The target is a TetR family transcriptional regulator from Gracilibacillus.

Target sequence: MPKSTFYNLPSEKKQILIEALQHEFSRMSLADASVASIIHYANIPRGSFYQYFKDKEDAFYYLFDQHIHMALDTFLWILKKHNGHLFDAMPDFFQVIISEKNNFRFFENALLNMNHRMENSFTNIFTDEMKSGHYKKITSIINFRELRLNENEEIIPLLKLLSIITVHAMIEKYSKDLPLNTAVNNYNKQLELVQNGVMRD

Starting binder sequence: MTLREKAAEMLREVEEREENGDDGDVDWDAEFPLSKFTSEDLAYLIRVVSPYRREDPDNDQLDDLLAALYDQYREALA

Here is the predicted structure of the unmutated complex.
Amino acid sequence: MPKSTFYNLPSEKKQILIEALQHEFSRMSLADASVASIIHYANIPRGSFYQYFKDKEDAFYYLFDQHIHMALDTFLWILKKHNGHLFDAMPDFFQVIISEKNNFRFFENALLNMNHRMENSFTNIFTDEMKSGHYKKITSIINFRELRLNENEEIIPLLKLLSIITVHAMIEKYSKDLPLNTAVNNYNKQLELVQNGVMRD
Amino acid sequence: MTLREKAAEMLREVEEREENGDDGDVDWDAEFPLSKFTSEDLAYLIRVVSPYRREDPDNDQLDDLLAALYDQYREALA
Repeated sequence: MPKSTFYNLPSEKKQILIEALQHEFSRMSLADASVASIIHYANIPRGSFYQYFKDKEDAFYYLFDQHIHMALDTFLWILKKHNGHLFDAMPDFFQVIISEKNNFRFFENALLNMNHRMENSFTNIFTDEMKSGHYKKITSIINFRELRLNENEEIIPLLKLLSIITVHAMIEKYSKDLPLNTAVNNYNKQLELVQNGVMRD
Repeated sequence: MTLREKAAEMLREVEEREENGDDGDVDWDAEFPLSKFTSEDLAYLIRVVSPYRREDPDNDQLDDLLAALYDQYREALA
């Protein structure tokens, strides 16, 4: 976790530092990223980085968690716009995430250099109430009337399955540099298979 | 004014209203013409503002600001 000195920074100085993190971690894997490059970009003194972060991993996972929360907030707003219709929301969410380079360029680099910790975060993105607090919000909005499932036993597996399909489709888009329409079409075919299994007639 | 400075101003407005006990609805588009921002600008503003909601989850003014930013962001994408 970042140190209290980071959280107490004035918002403009905090944003300069975050932008330096974003720049470095969007161009280099976590393993290859350089604290020297970060402090140079942020124009901060040599020792200042360690006043804010234990190490570069601490800084990376702060930024990673920020992007996870933003993706979840985006999903919540899309789900609300679709009046809780999950299978209308998921294609819209996917298209927003893969087409918005500035918000999710960090995710592109993270997904192409993913480790086990990141993979667990992606797989549990919708269901980890303790980490994000979004699970209760998501389930309160979903229109379960259109779904044929046991909410108590099947919603968590369904949400995990949807997150896995979404992450895999993103990795496929980025690793193969697929055209946007191809990536969306491939994703929608996978969603239709899941939808056919859980929608009421 | 830079996007960073605009974000700082938005956060200052949230703080001022919270300190004054002002719980009225804010027309954030009137205060900061959100409809004039590009989708890229709105994405930046959301990235800057959203962490403050996690630090202060009971701040209704912050929730209202984020709601306005997200609504405009999706309209800019349409």

Every structure and binding effect described here is computed, not measured.

Binder D71, in helix 3, forms a salt bridge with target K81. Is D71->L a predicted improvement or a regression in binding over the starting design?

Result: A regression. The variant cannot be placed reliably on the target, but losing the charge that pairs with K81 is a plausible cause.

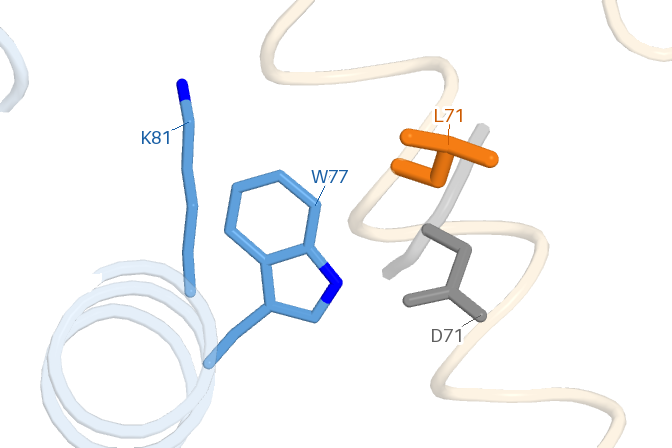
D71->L near target W77 and K81, with the old side chain gray, the new one orange and target residues blue. Only one of the repeated predictions is pictured each time, with dashes for its possible hydrogen bonds; the text follows the consensus of the predictions, so the two can differ.

Binder V48, in helix 2, rests against target Q15. Would V48->N change predicted binding from that of the starting design?

Result: Yes, it weakens. No dependable complex emerges, so it is only a guess that valine's nonpolar, branched shape fits better.

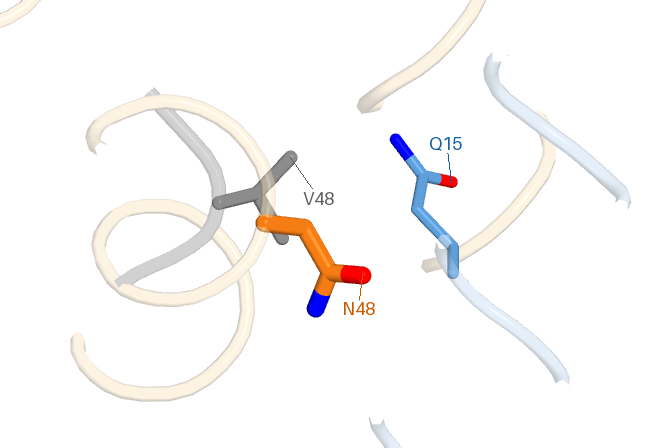
V48->N beside target Q15.

Binder A8, in helix 1, lies against target E12. Does A8->N compromise predicted binding relative to the starting design?

Result: No, it is an improvement, and this variant becomes the current lead. N8 hydrogen bonds to target Q15, so an amide probably suits this polar patch better than a methyl group. Binder Y52 also gains hydrogen bonds to target S11 and Q15, and binder S50 meets target M70.

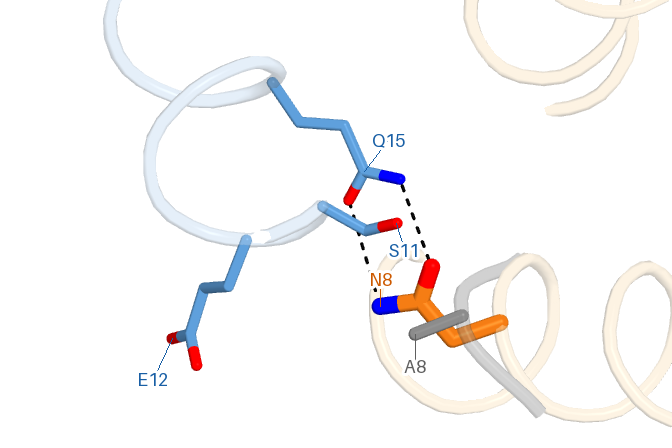
A8->N with target S11, E12 and Q15.

In the current lead, binder D71 touches target W77 and hydrogen bonds to it. Is D71->P an improvement or a regression in modelled binding?

Result: A regression. The bound arrangement is uncertain, but proline cannot make that side-chain bond and may distort helix 3.

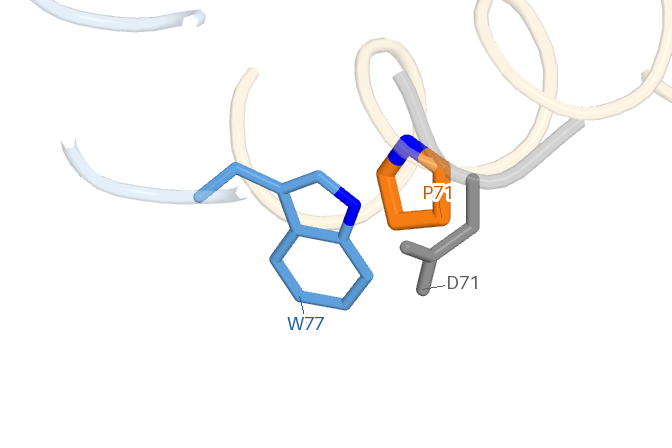
D71->P beside target W77.

Binder Y44, in helix 2, hydrogen bonds to target E19. Would Y44->Q be expected to bind any differently from the current lead?

Result: Yes, far more weakly, and with no trustworthy placement. Glutamine can also donate a hydrogen bond, so tyrosine's reach and rigid ring may be what matter.

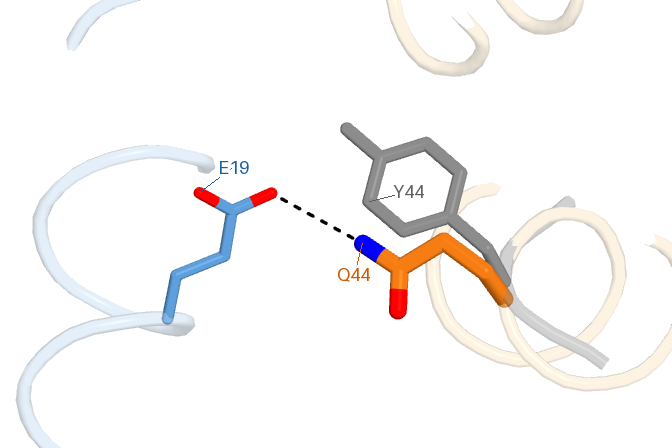
Y44->Q beside target E19.

Binder N8 hydrogen bonds to target Q15. Does N8->H compromise computed binding relative to the current lead?

Result: Yes, it does. The new contacts cannot be read with confidence, though the bulkier ring may fail to reproduce the amide's bonding geometry.

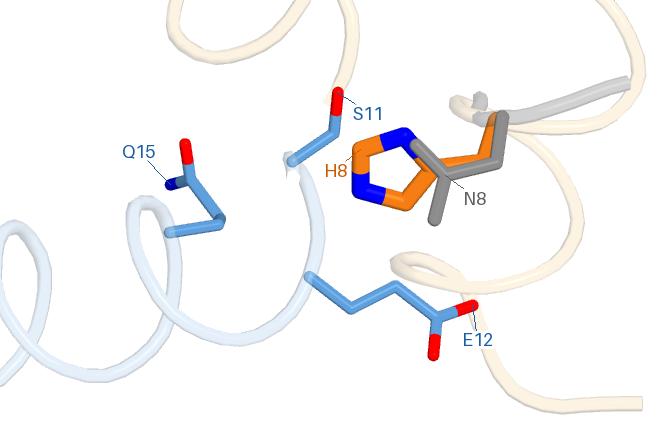
N8->H with target S11, E12 and Q15.

Binder V48 still sits against target Q15. In predicted binding, is V48->A an improvement or a regression over the current lead?

Result: A regression, with the docking left unresolved. Both a smaller and a more polar residue fall short, suggesting that valine's nonpolar bulk is useful here.

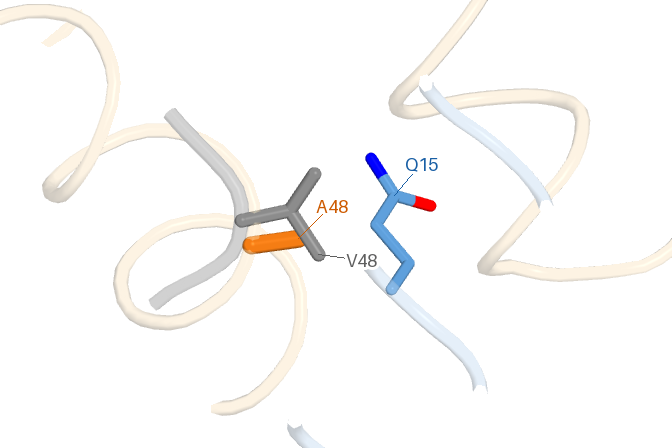
V48->A beside target Q15.

Binder Y73, in helix 3, leans on target V96 and E100. Would Y73->K make a difference to modelled binding?

Result: Yes, it is weaker than in the current lead. Lysine could in principle pair with E100, but no reliable structure shows this, and losing the ring's broad surface may cost more.

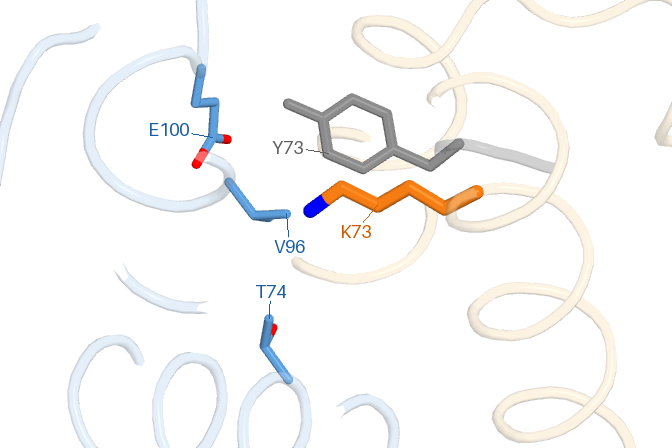
Y73->K with target T74, V96 and E100.

Binder P51, in helix 2, contacts target Q66. Does P51->N compromise predicted binding relative to the current lead?

Result: No, it is a large improvement, and N51 joins N8 in the current lead. N51 keeps the Q66 contact and hydrogen bonds to target Y62. Binder N8, S50 and Y70 gain hydrogen bonds to target S11, D73 and the T74 backbone, respectively, while binder Y52 loses its bonds to target S11 and Q15. The new amide probably helps, and removing proline may let the helix settle differently.

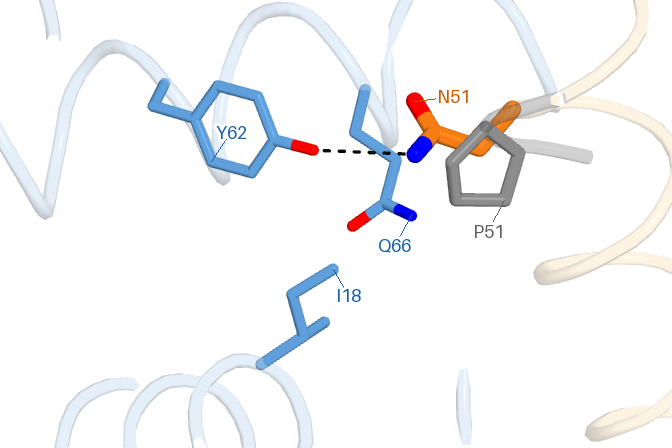
P51->N with target I18, Y62 and Q66.

Binder R53, in helix 2, forms a salt bridge with target D73, close to the like charge of target K137. Is R53->K a computed improvement or a regression over the current lead?

Result: A large regression. Lysine only grazes D73, and the hydrogen bonds from binder N51 to target Y62 and binder Y70 to the target T74 backbone disappear. In this setting, the shorter side chain seems unable to hold the bridge.

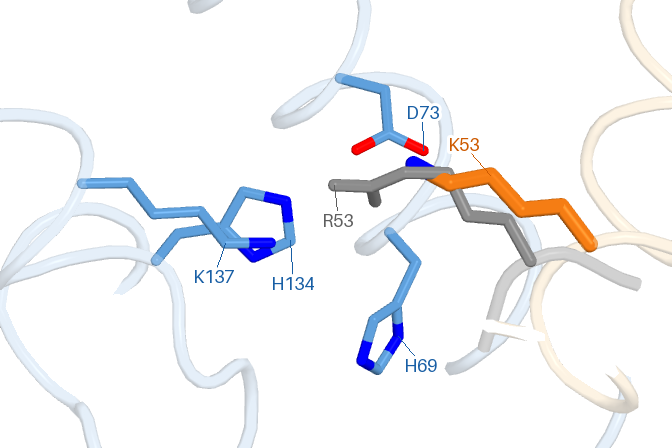
R53->K with target H69, D73, H134 and K137.

Binder D71 now both hydrogen bonds to target W77 and pairs with target K81. Would D71->V be predicted to bind any differently from the current lead?

Result: Yes, more weakly. Valine rests on W77 but makes neither polar interaction. Binder Y73 and R74 gain contact with target E100 and V96, respectively, but R74 also comes near the positive K81. The lost acid and this repulsion likely outweigh the added packing.

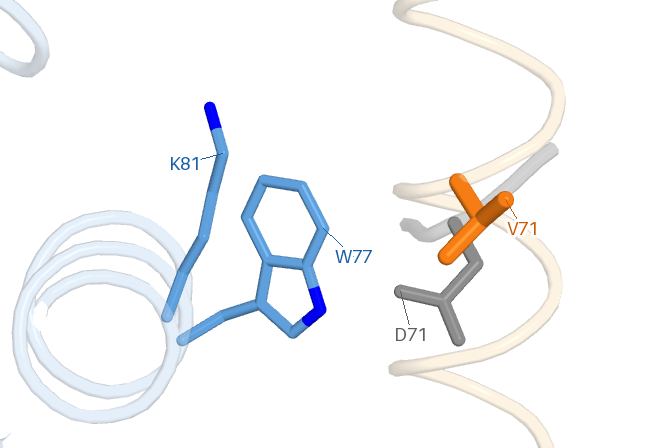
D71->V with target W77 and K81.

Binder Y73 only brushes target V96 and E100 in the current lead. Does Y73->I compromise expected binding?

Result: Yes, severely. Isoleucine contacts E100 and binder D71 settles against target W77, but hydrogen bonds vanish between binder N8 and target S11 and between binder Y70 and target T74. These losses suggest that the branched side chain shifts how the whole binder sits.

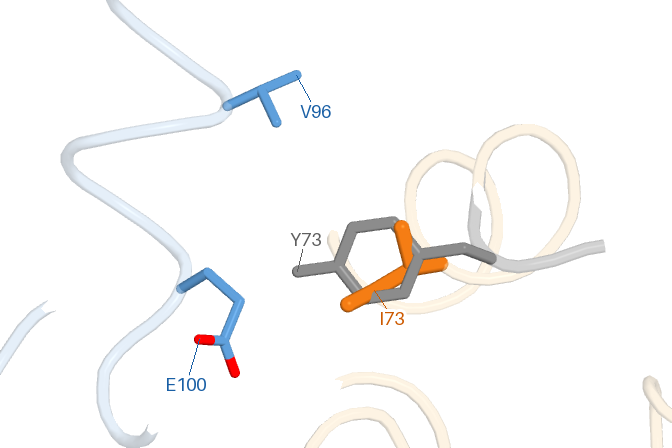
Y73->I with target V96 and E100.

Binder Y70, in helix 3, lies across target D73, T74 and W77 and hydrogen bonds to T74. In predicted binding, is Y70->M an improvement or a regression over the current lead?

Result: A large improvement, and the substitution is carried forward. Methionine covers the same residues without the hydrogen bonding, perhaps because a flexible nonpolar chain fits this surface better. Binder D63 gains a salt bridge with target K137, and binder A43 and Y73 meet target N102 and E100, respectively, while binder V48 leaves target Q15.

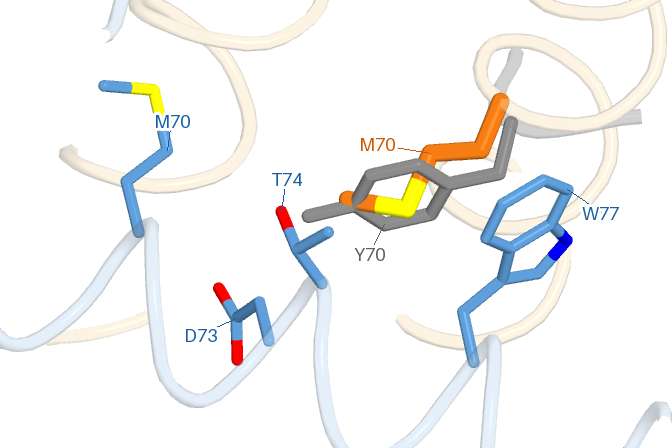
Binder Y70->M with target M70, D73, T74 and W77.

With that methionine in place, binder R53 still pairs with target D73 near target K137. Would R53->K alter modelled binding in this background?

Result: No, it is essentially the same, and the current lead keeps arginine. This time lysine preserves the salt bridge, and binder I46 gains contact with target M70. The bridge appears to matter more than which basic residue supplies it.

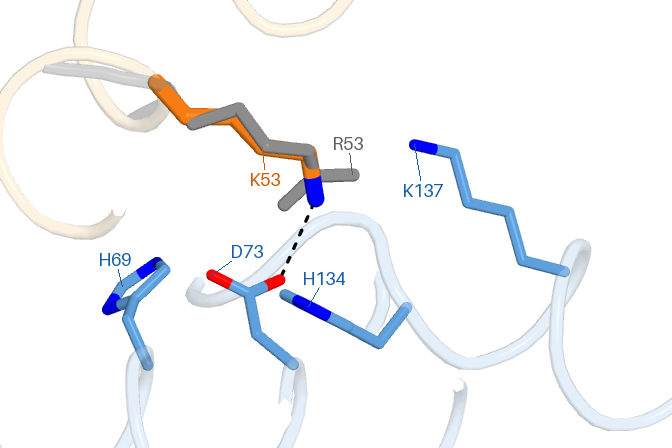
R53->K among target H69, D73, H134 and K137.

Binder A68, in helix 3, has no lasting contact with the target. Does A68->S compromise predicted binding?

Result: No, it matches the current lead and is not adopted. Serine does not engage the target either, which probably explains the tie. The bridge from binder D63 to target K137 is lost at no evident cost.

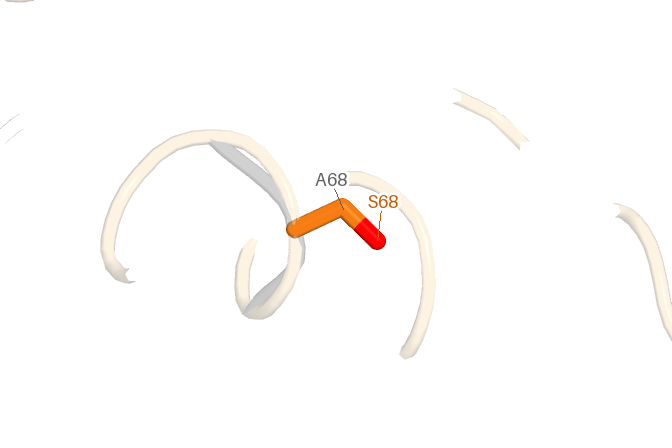
A68->S, with no target residue near enough to draw.

Binder S50, in helix 2, touches target M70 and hydrogen bonds to target D73. Is S50->H an improvement or a regression in computed binding over the current lead?

Result: A large regression. Histidine keeps those contacts, reaches target H69 and bonds to the target backbone at Q66 and M70. Binder N51 and R54 gain hydrogen bonds to Q66, but N51 loses its packing there and its bond to target Y62, and binder R4 loses a salt bridge with target E12. The larger ring may displace interactions worth more than those it adds.

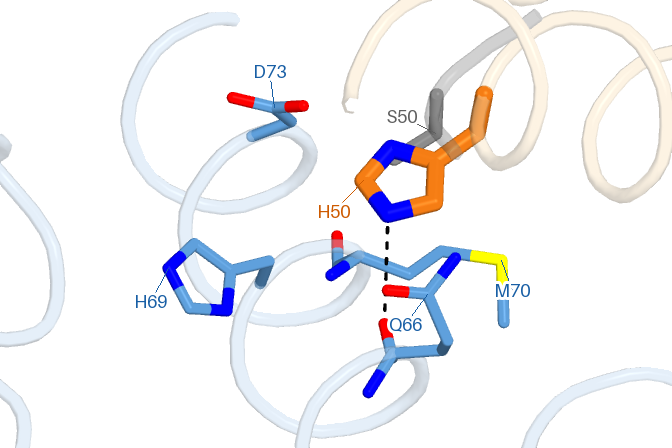
S50->H with target Q66, H69, M70 and D73.

Binder S50 therefore stays against target M70 and D73. Would S50->K be expected to bind any differently from the current lead?

Result: Yes, far more weakly, despite the nearby acid. The complex is too uncertain to interpret, but lysine, like histidine, may be too large for this spot.

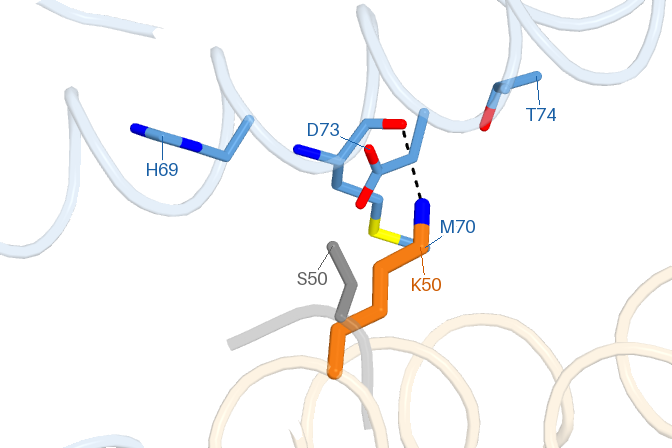
S50->K with target H69, M70, D73 and T74.

Binder R47, in helix 2, runs along target Q22 and M70. Does R47->Y compromise predicted binding relative to the current lead?

Result: Yes, greatly. Tyrosine retains those neighbours and adds target I18, Q66, H67 and N103, while binder A43 loses touch with target N102. The contacts do not readily explain so large a drop.

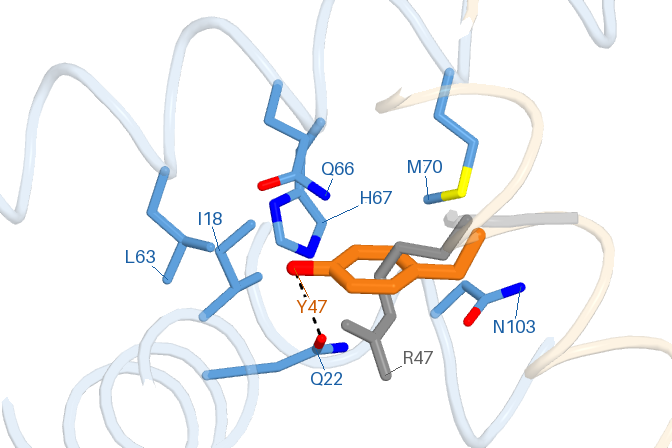
R47->Y with target I18, Q22, L63, Q66, H67, M70 and N103.

The best design overall carries A8->N, P51->N and Y70->M, and is predicted to bind far better than the start, with a confidently modelled interface.

Final binder sequence: MTLREKANEMLREVEEREENGDDGDVDWDAEFPLSKFTSEDLAYLIRVVSNYRREDPDNDQLDDLLAALMDQYREALA

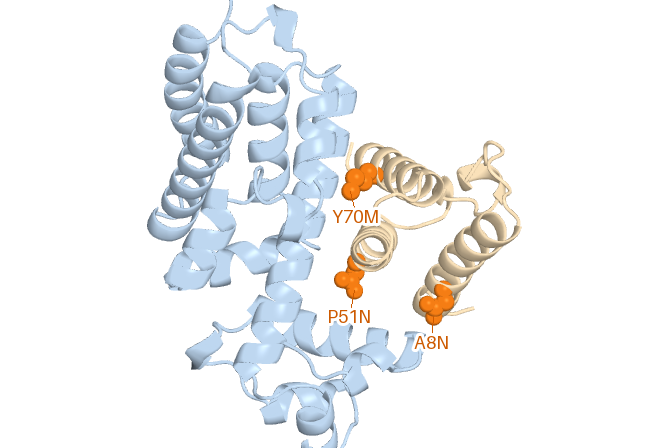
The final complex, with the target pale blue, the binder pale orange and side chains changed from the start as orange spheres.

The predictions favor asparagine at binder positions 8 and 51, bonding to target S11 and Q15 and to target Y62, respectively, and methionine at binder position 70, lying across target D73, T74 and W77. Target D73 is best met by a small polar residue at binder position 50 and a basic one at 53, where arginine works in both backgrounds tried. An acid at binder position 71 suits target W77 and K81, and tyrosines at 44 and 73 suit target E19 and E100. Binder R47 and V48 outperform the replacements tried. Binder R4 and R74 form salt bridges in the final model, with target E12 and E19 and with target D92, though no variant tests them.

The predictions argue against bulk at binder position 50, nonpolar residues at 71, histidine at 8, tyrosine at 47, and giving up the rings at 44 and 73. They tend to favor side chains that fit while preserving the key polar interactions around them, and extra contacts alone do not ensure better predicted binding.